# Fitting a minibinder to a HEPN domain-containing protein

The target is a HEPN domain-containing protein from Chitinophagaceae.

Target sequence: MISMAVKIYEEYKNIALKPFAEKLQSEYYNAIEISCAASKLQCEKIKSIEISESPLQYAVLCLNVIAEIEKHVSNRKQIYMPYVHTLTEKVRDSHDCTNCSGSCKINHNMHILDLNATNEEMTKVLSRLQLSTLPLYSETMYPDAYRVLRSNMTMLETNLTELFFLENNYLIPKIAEAQKNINAGNR

Starting binder sequence: SRELEIAFLGSVDETYEAIGLVRSVPESHPDAPRLQRDLRAANEELRSLRRRRTRQLAAALRAARQ

Structure prediction before any mutation:
Amino acid sequence: MISMAVKIYEEYKNIALKPFAEKLQSEYYNAIEISCAASKLQCEKIKSIEISESPLQYAVLCLNVIAEIEKHVSNRKQIYMPYVHTLTEKVRDSHDCTNCSGSCKINHNMHILDLNATNEEMTKVLSRLQLSTLPLYSETMYPDAYRVLRSNMTMLETNLTELFFLENNYLIPKIAEAQKNINAGNR
Amino acid sequence: SRELEIAFLGSVDETYEAIGLVRSVPESHPDAPRLQRDLRAANEELRSLRRRRTRQLAAALRAARQ
């Protein structure tokens, strides 16, 4: 049985690993970094203003979450994008990992497990922020900086949620297929 | 403006939740072809809106850093 999610994103199934990873970087990783930077400026604006305790508390919580998001995206860009590039080169050059030491296979498995585990961790971070800030949603007396920050954080959450879906359902399987092709020889 | 920003985020949240709800609908469901078309169109609109907002934020960051 094929889910509707597979049908909605069907075009991504047929994109090769490297161009798919490049699409994730341009559409998600880079965009999330921009949103993080803009949101940090809004947090600092709120902190510099003498305002009620609730918007200040929200700005402080958001700064902590933004730091976690930036760390997460930096890991993707600094570790996984070069890894995908290396993996793609090995497939293109018909590299036979069955003649290497065991370190290639161990490293591949750790990368797949780490991708999934870090997505679950970040999902928990986002959920904690949402739960911690539910009482802060009254907005009639709050400054525009708070509303802009709230808007930016909502966009960050939706971007990350879609990113995790794409990574879990398309990036990881494409990495696994590339690993299989290297191990089986020439594909 | 703020009103446009709020409408944008409300639309994004509703579209994402609808996509999530329909993602598990089996292909054999009588409405699956229509739901697939509607959700694909909504997802494309969502991506377009987020790209536009990201460009706005990037421009604002460049202006603030000058």
């Amino acid at each position: 049985m094929i889910s509707m999610a597979v049908k909605i994103y069907e075009e991504y199934k047929n994109i090769a690993l490297k161009p798919f990873a490049e699409k994730l970087q341009s559409e998600y990783y880079n965009a999330i970094e921009i949103s993080c930077a803009a949101s940090k400026l809004q947090c600092e604006k709120i902190k510099s203003i003498e305002i009620s305790e609730s918007p200040l508390q929200y700005a402080v919580l958001c700064l902590n979450v933004i730091a976690e998001i930036e760390k997460h995206v930096s890991n993707r860009k600094q570790i996984y994008m070069p890894y995908v590039h290396t993996l793609t080169e090995k497939v293109r050059d018909s590299h036979d990992c069955t003649n290497c030491s065991g370190s290639c296979k161990i490293n591949h498995n750790m990368h797949i497990l780490d991708l999934n585990a870090t997505n679950e961790e970040m999902t928990k971070v986002l959920s904690r922020l949402q739960l911690s800030t539910l009482p802060l949603y009254s907005e009639t007396m709050y400054p525009d900086a708070y509303r802009v920050l709230r808007s930016n954080m909502t966009m960050l959450e939706t971007n990350l949620t879609e990113l995790f879906f794409l990574e879990n359902n398309y990036l990881i399987p494409k990495i696994a297929e590339a690993q299989k092709n290297i191990n089986a020889g020439n594909r | 403006s703020r009103e446009l920003e709020i409408a944008f985020l409300g639309s994004v949240d509703e579209t994402y939740e609808a996509i999530g709800l329909v993602r598990s609908v089996p292909e054999s469901h009588p409405d699956a072809p229509r739901l697939q078309r509607d959700l694909r169109a909504a997802n494309e609109e969502l991506r377009s809106l987020r790209r536009r907002r990201t460009r706005q934020l990037a421009a604002a960051l460049r202006a603030a850093r000058q």

Every structure and binding effect here is a computed estimate, presumably reasonable but never measured.

## The binder's second helix and its surroundings

Binder V22 grazes target M4, R53 hydrogen-bonds to target N152 and lies against M155, and L61 nestles among target I34, A37, A38 and L41. Would V22I+R53Q+L61E be a step backward?

Prediction: Yes, binding worsens. No reliable pose emerges. Placing a charge in L61's greasy patch may be costly, though any of the edits could contribute.

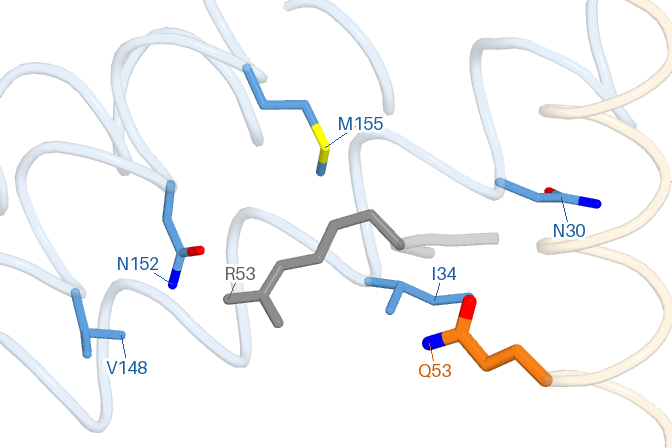
R53Q on the earlier design's pose near target N152 and M155, with the old side chain gray, the new one orange and target residues blue. Throughout, dashed lines are the polar contacts of just the one model drawn; some don't hold up in repeat predictions, and the text doesn't count them.

Binder R47 forms a salt bridge with target E11 and a hydrogen bond with Y12, close to the like-charged K23. Binder T54 rests on target A31 and I34. Does R47F+T54I improve on the running best?

Prediction: No, binding declines. The placement is uncertain, perhaps because phenylalanine cannot replace arginine's polar bonds.

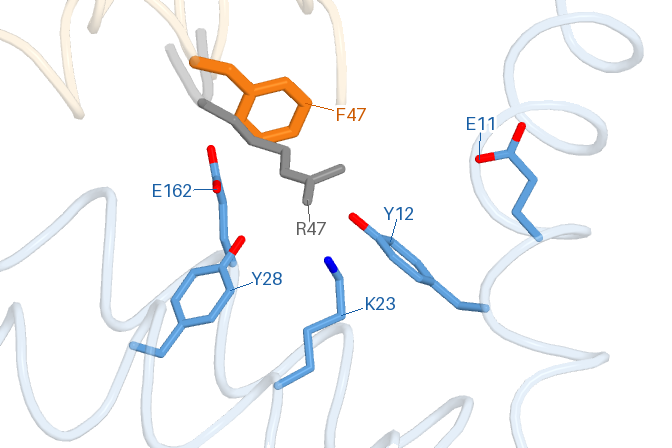
R47F beside target E11, Y12 and K23.

Binder I19 has no consistent partner, while Q36 leans on target M4 and K7. Would I19F+Q36M help or hurt?

Prediction: Hurt. The model finds no convincing pose, and the old contacts do not explain why.

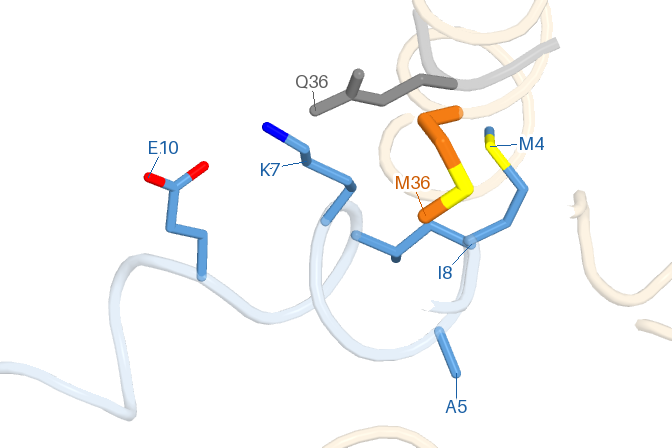
Q36M on the earlier design's pose near target M4, K7 and I8.

Binder R51 pairs with target E27, L61 occupies its nonpolar patch, and R65 brushes target A37. Would R51N+L61T+R65Y set the binder back?

Prediction: Yes, binding weakens. The pose is unresolved. Removing a salt bridge and shrinking a nonpolar anchor are both plausible causes.

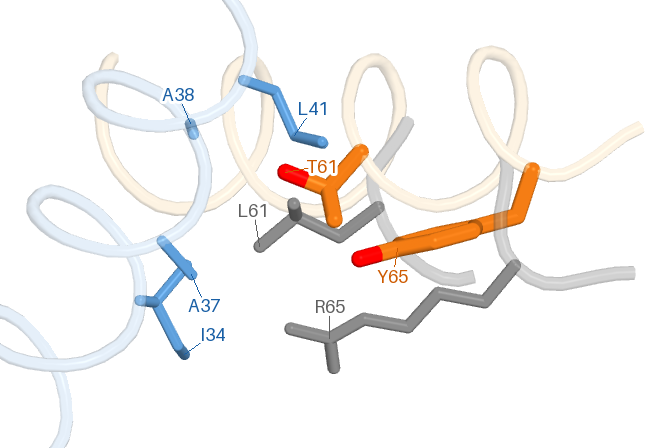
L61T and R65Y near target I34, A37, A38 and L41.

Binder R2 just reaches target D144. Binder R23 shares a backbone hydrogen bond with target M4, touches A5 and hydrogen-bonds to Y9. Does R2Y+R23H bind better than the running best?

Prediction: No, it binds less well. No dependable pose appears; histidine may lack the reach needed at binder position 23.

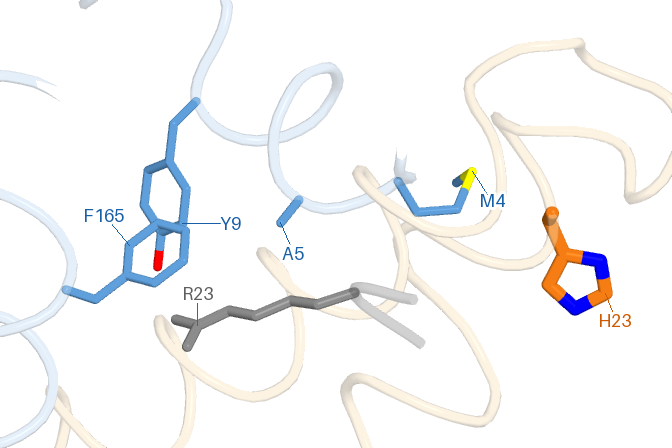
R23H on the earlier design's pose near target M4, A5 and Y9.

Binder N43 touches target I8 and Y9, hydrogen-bonding to the latter, and L57 sits against target S35 and A38. Would N43H+L57Q help or hurt?

Prediction: Help. Binder H43 keeps those contacts and adds a hydrogen bond to target E162. Binder Q57 keeps its packing and hydrogen-bonds to target S35 and N152. Satisfying these polar groups probably outweighs some lost packing on target I34. Both edits enter the running best.

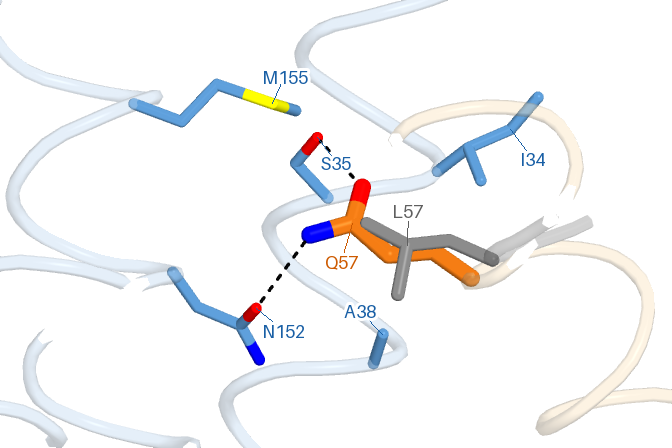
L57Q among target S35, A38 and N152.

## Around target A5 and I8

In the running best, binder R23 touches target A5, and L39 touches target M4 and I8. Would R23M+L39V be a step backward?

Prediction: No, more like standing still. Binder M23 reaches target A5 and I8, while V39 holds only I8. Modest nonpolar gains and losses may cancel, and neither edit is kept.

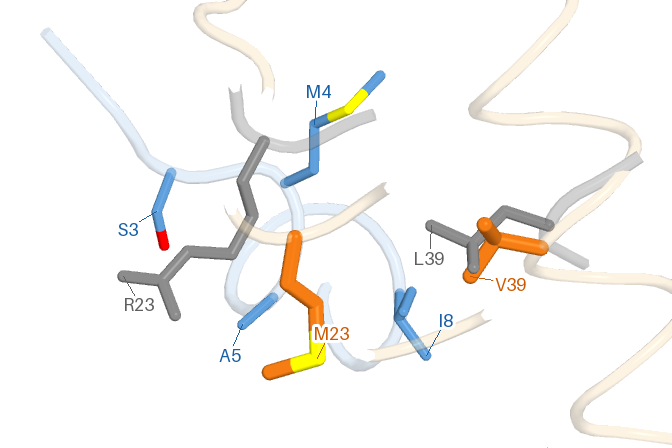
R23M and L39V near target M4, A5 and I8.

Binder L9 has no stable contact here, and L39 still meets target M4 and I8. Compared with the running best, does L9A+L39I improve binding?

Prediction: No, binding is on a par. Binder A9 touches target S151, and I39 retains I8. Position 39 seems tolerant of different branched nonpolar residues. The running best stays.

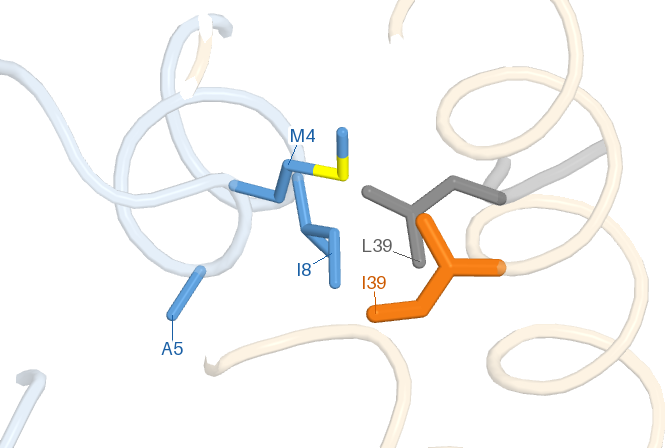
L39I beside target M4, A5 and I8.

Binder F8 lies against target M155, and I19 lacks a regular partner. Would F8V+I19R help or hurt?

Prediction: Hurt, badly. No trustworthy pose remains. Valine may be too small to stand in for the ring, though the new arginine could also be responsible.

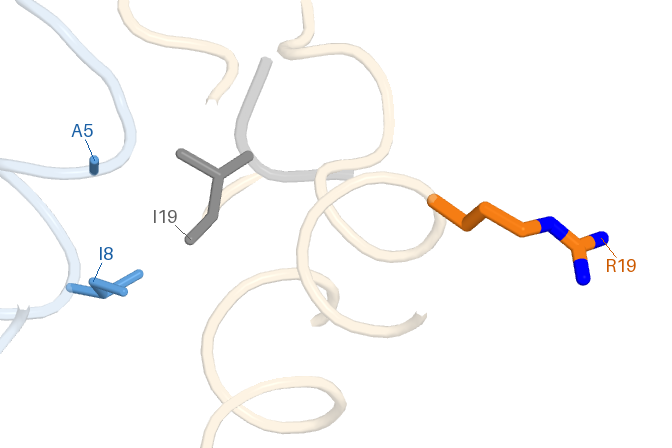
I19R on the earlier design's pose near target A5 and I8.

## The target helix from D144 to E162

Binder D31 makes no lasting contact, Q36 touches target M4 and K7, and R53 meets target N152 and M155. Would D31L+Q36E+R53M be a step backward?

Prediction: No, a large step forward. Binder L31 stays clear of the target, E36 adds a salt bridge to target K7, and M53 gives up the N152 hydrogen bond but stays on M155. The binder's first helix also gains contacts: R2 and E5 with target R147, and V12 with T158. Methionine plausibly suits its nonpolar neighbor, but the credit cannot be divided. All three edits carry forward.

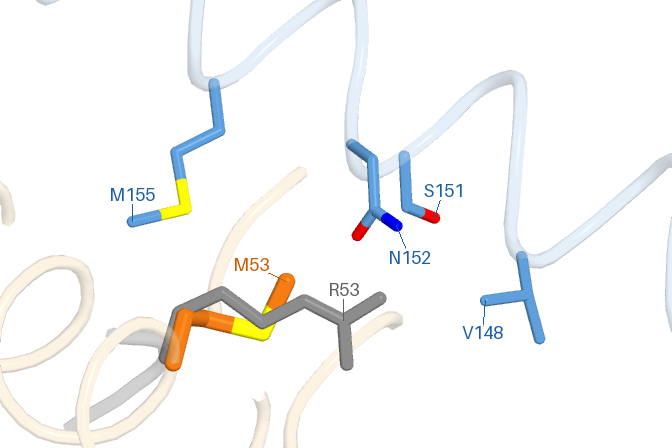
R53M near target S151, N152 and M155.

Binder F8 now covers target T154 and M155, while L61 contacts target I34, A37, A38 and L41. Does F8R+L61E improve on the running best?

Prediction: No, binding declines sharply. The model cannot place the binder with confidence, probably because two nonpolar contacts now have to accommodate charges.

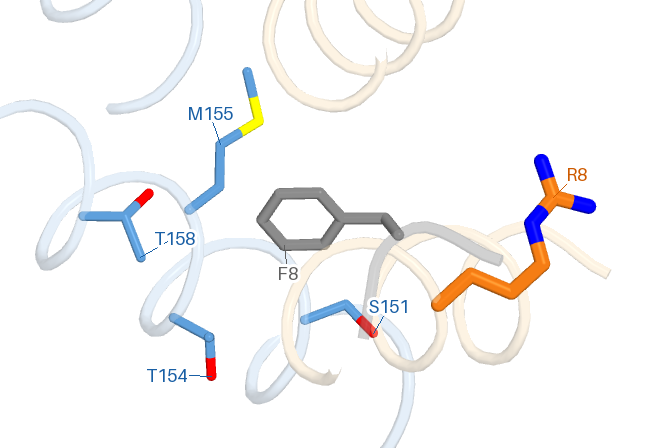
F8R on the earlier design's pose near target T154 and M155.

Binder F8 and M53 both press on target M155, with F8 also on T154. Would F8M+M53Q help or hurt?

Prediction: Hurt, considerably. Binder M8 finds no steady partner, and R2 and E5 lose target R147. Binder Q53 keeps target M155 and hydrogen-bonds to N152, which evidently does not compensate. The ring may help seat the first helix.

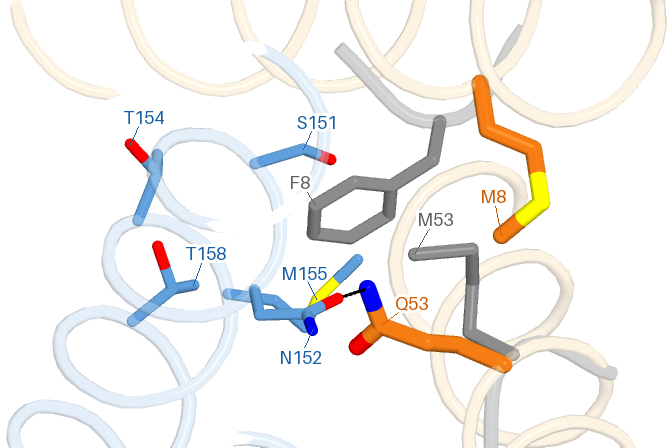
M53Q and F8M around target N152, T154 and M155.

Binder E5 forms a salt bridge with target R147 and touches V148 and S151, while A64 skims target L41. Would E5M+A64L set the binder back?

Prediction: No, it moves forward. Binder M5 lies along target R147, V148 and S151, L64 settles against target L41, and binder R2 gains a salt bridge to target D144. Added nonpolar contact may more than repay the lost charge pair. This variant becomes the running best.

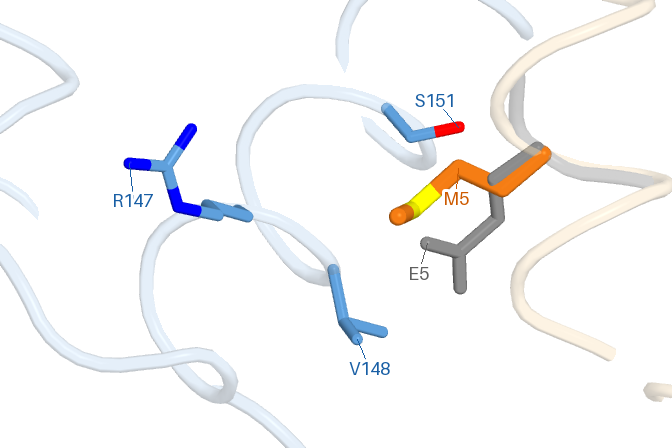
E5M beside target R147, V148 and S151.

## The target's N-terminal stretch

Binder Y16 rests on target M1 and I2, and R23 on target M4. Does Y16F+R23K bind better than the running best?

Prediction: No, binding falls steeply. The pose shifts, neither new residue holds a contact, and binder R50 loses its hydrogen bond to target N159. The contacts do not reveal why such conservative edits move the binder.

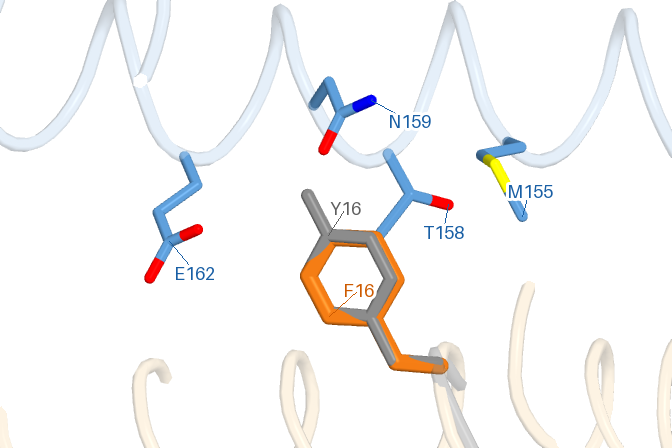
Y16F with the old binder laid onto the new pose, near target M155, T158, N159 and E162.

Binder E36 forms a salt bridge with target K7, while R40 hydrogen-bonds to that lysine's backbone and touches target I8. Would E36R+R40T help or hurt?

Prediction: Neither, really. Binder R36 has no steady contact, and T40 only brushes target K7. Binder E44 picks up target I8 and R47 hydrogen-bonds to target Y28, perhaps offsetting the losses. The K7 salt bridge thus looks dispensable. Neither edit is kept.

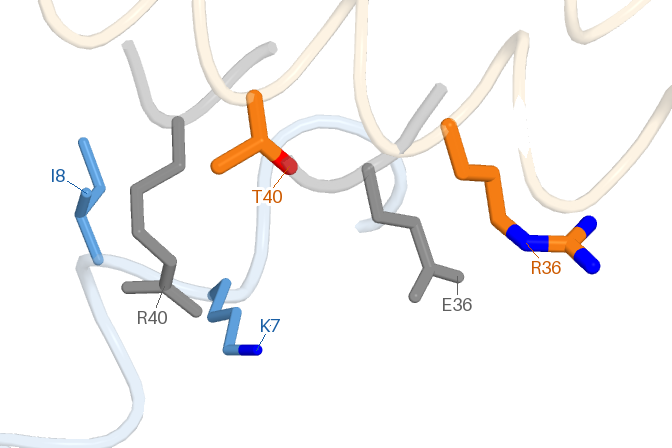
R40T and E36R near target K7 and I8.

## What this target wants

The best design overall carries E5M+D31L+Q36E+N43H+R53M+L57Q+A64L. It has a confidently modelled interface and is predicted to bind far better than the start.

Final binder sequence: SRELMIAFLGSVDETYEAIGLVRSVPESHPLAPRLERDLRAAHEELRSLRRRMTRQQAAALRALRQ

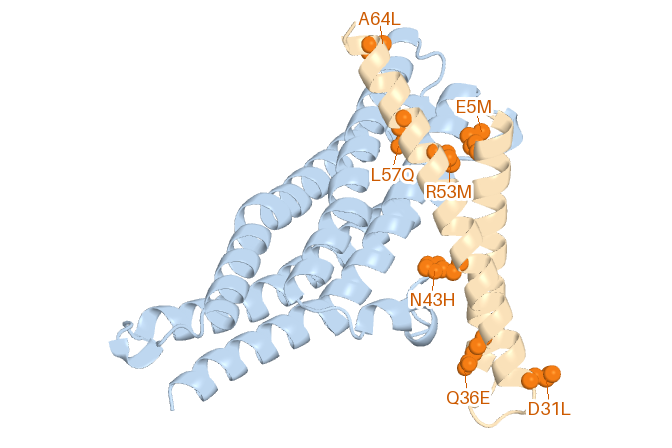
The final complex, with the target pale blue, the binder pale orange and side chains that differ from the start as orange spheres.

The predictions favor nonpolar binder side chains in two areas: M5, F8 and M53 along the target helix from R147 to M155, and L61 and L64 against target L41. Between these, they favor hydrogen bonding from binder Q57 to target S35 and N152. Further along, binder H43 links target Y9 and E162, R47 meets target Y12 and E27, and R50 meets target N159 and E162.

Binder position 39 appears to accept leucine, valine or isoleucine, and positions 36 and 40 can change together at little predicted cost. The predictions discourage replacing binder F8, putting a polar or charged residue at 61, using glutamine at 53, or combining Y16F+R23K. Since every variant changes several residues, these preferences remain inferences from combinations.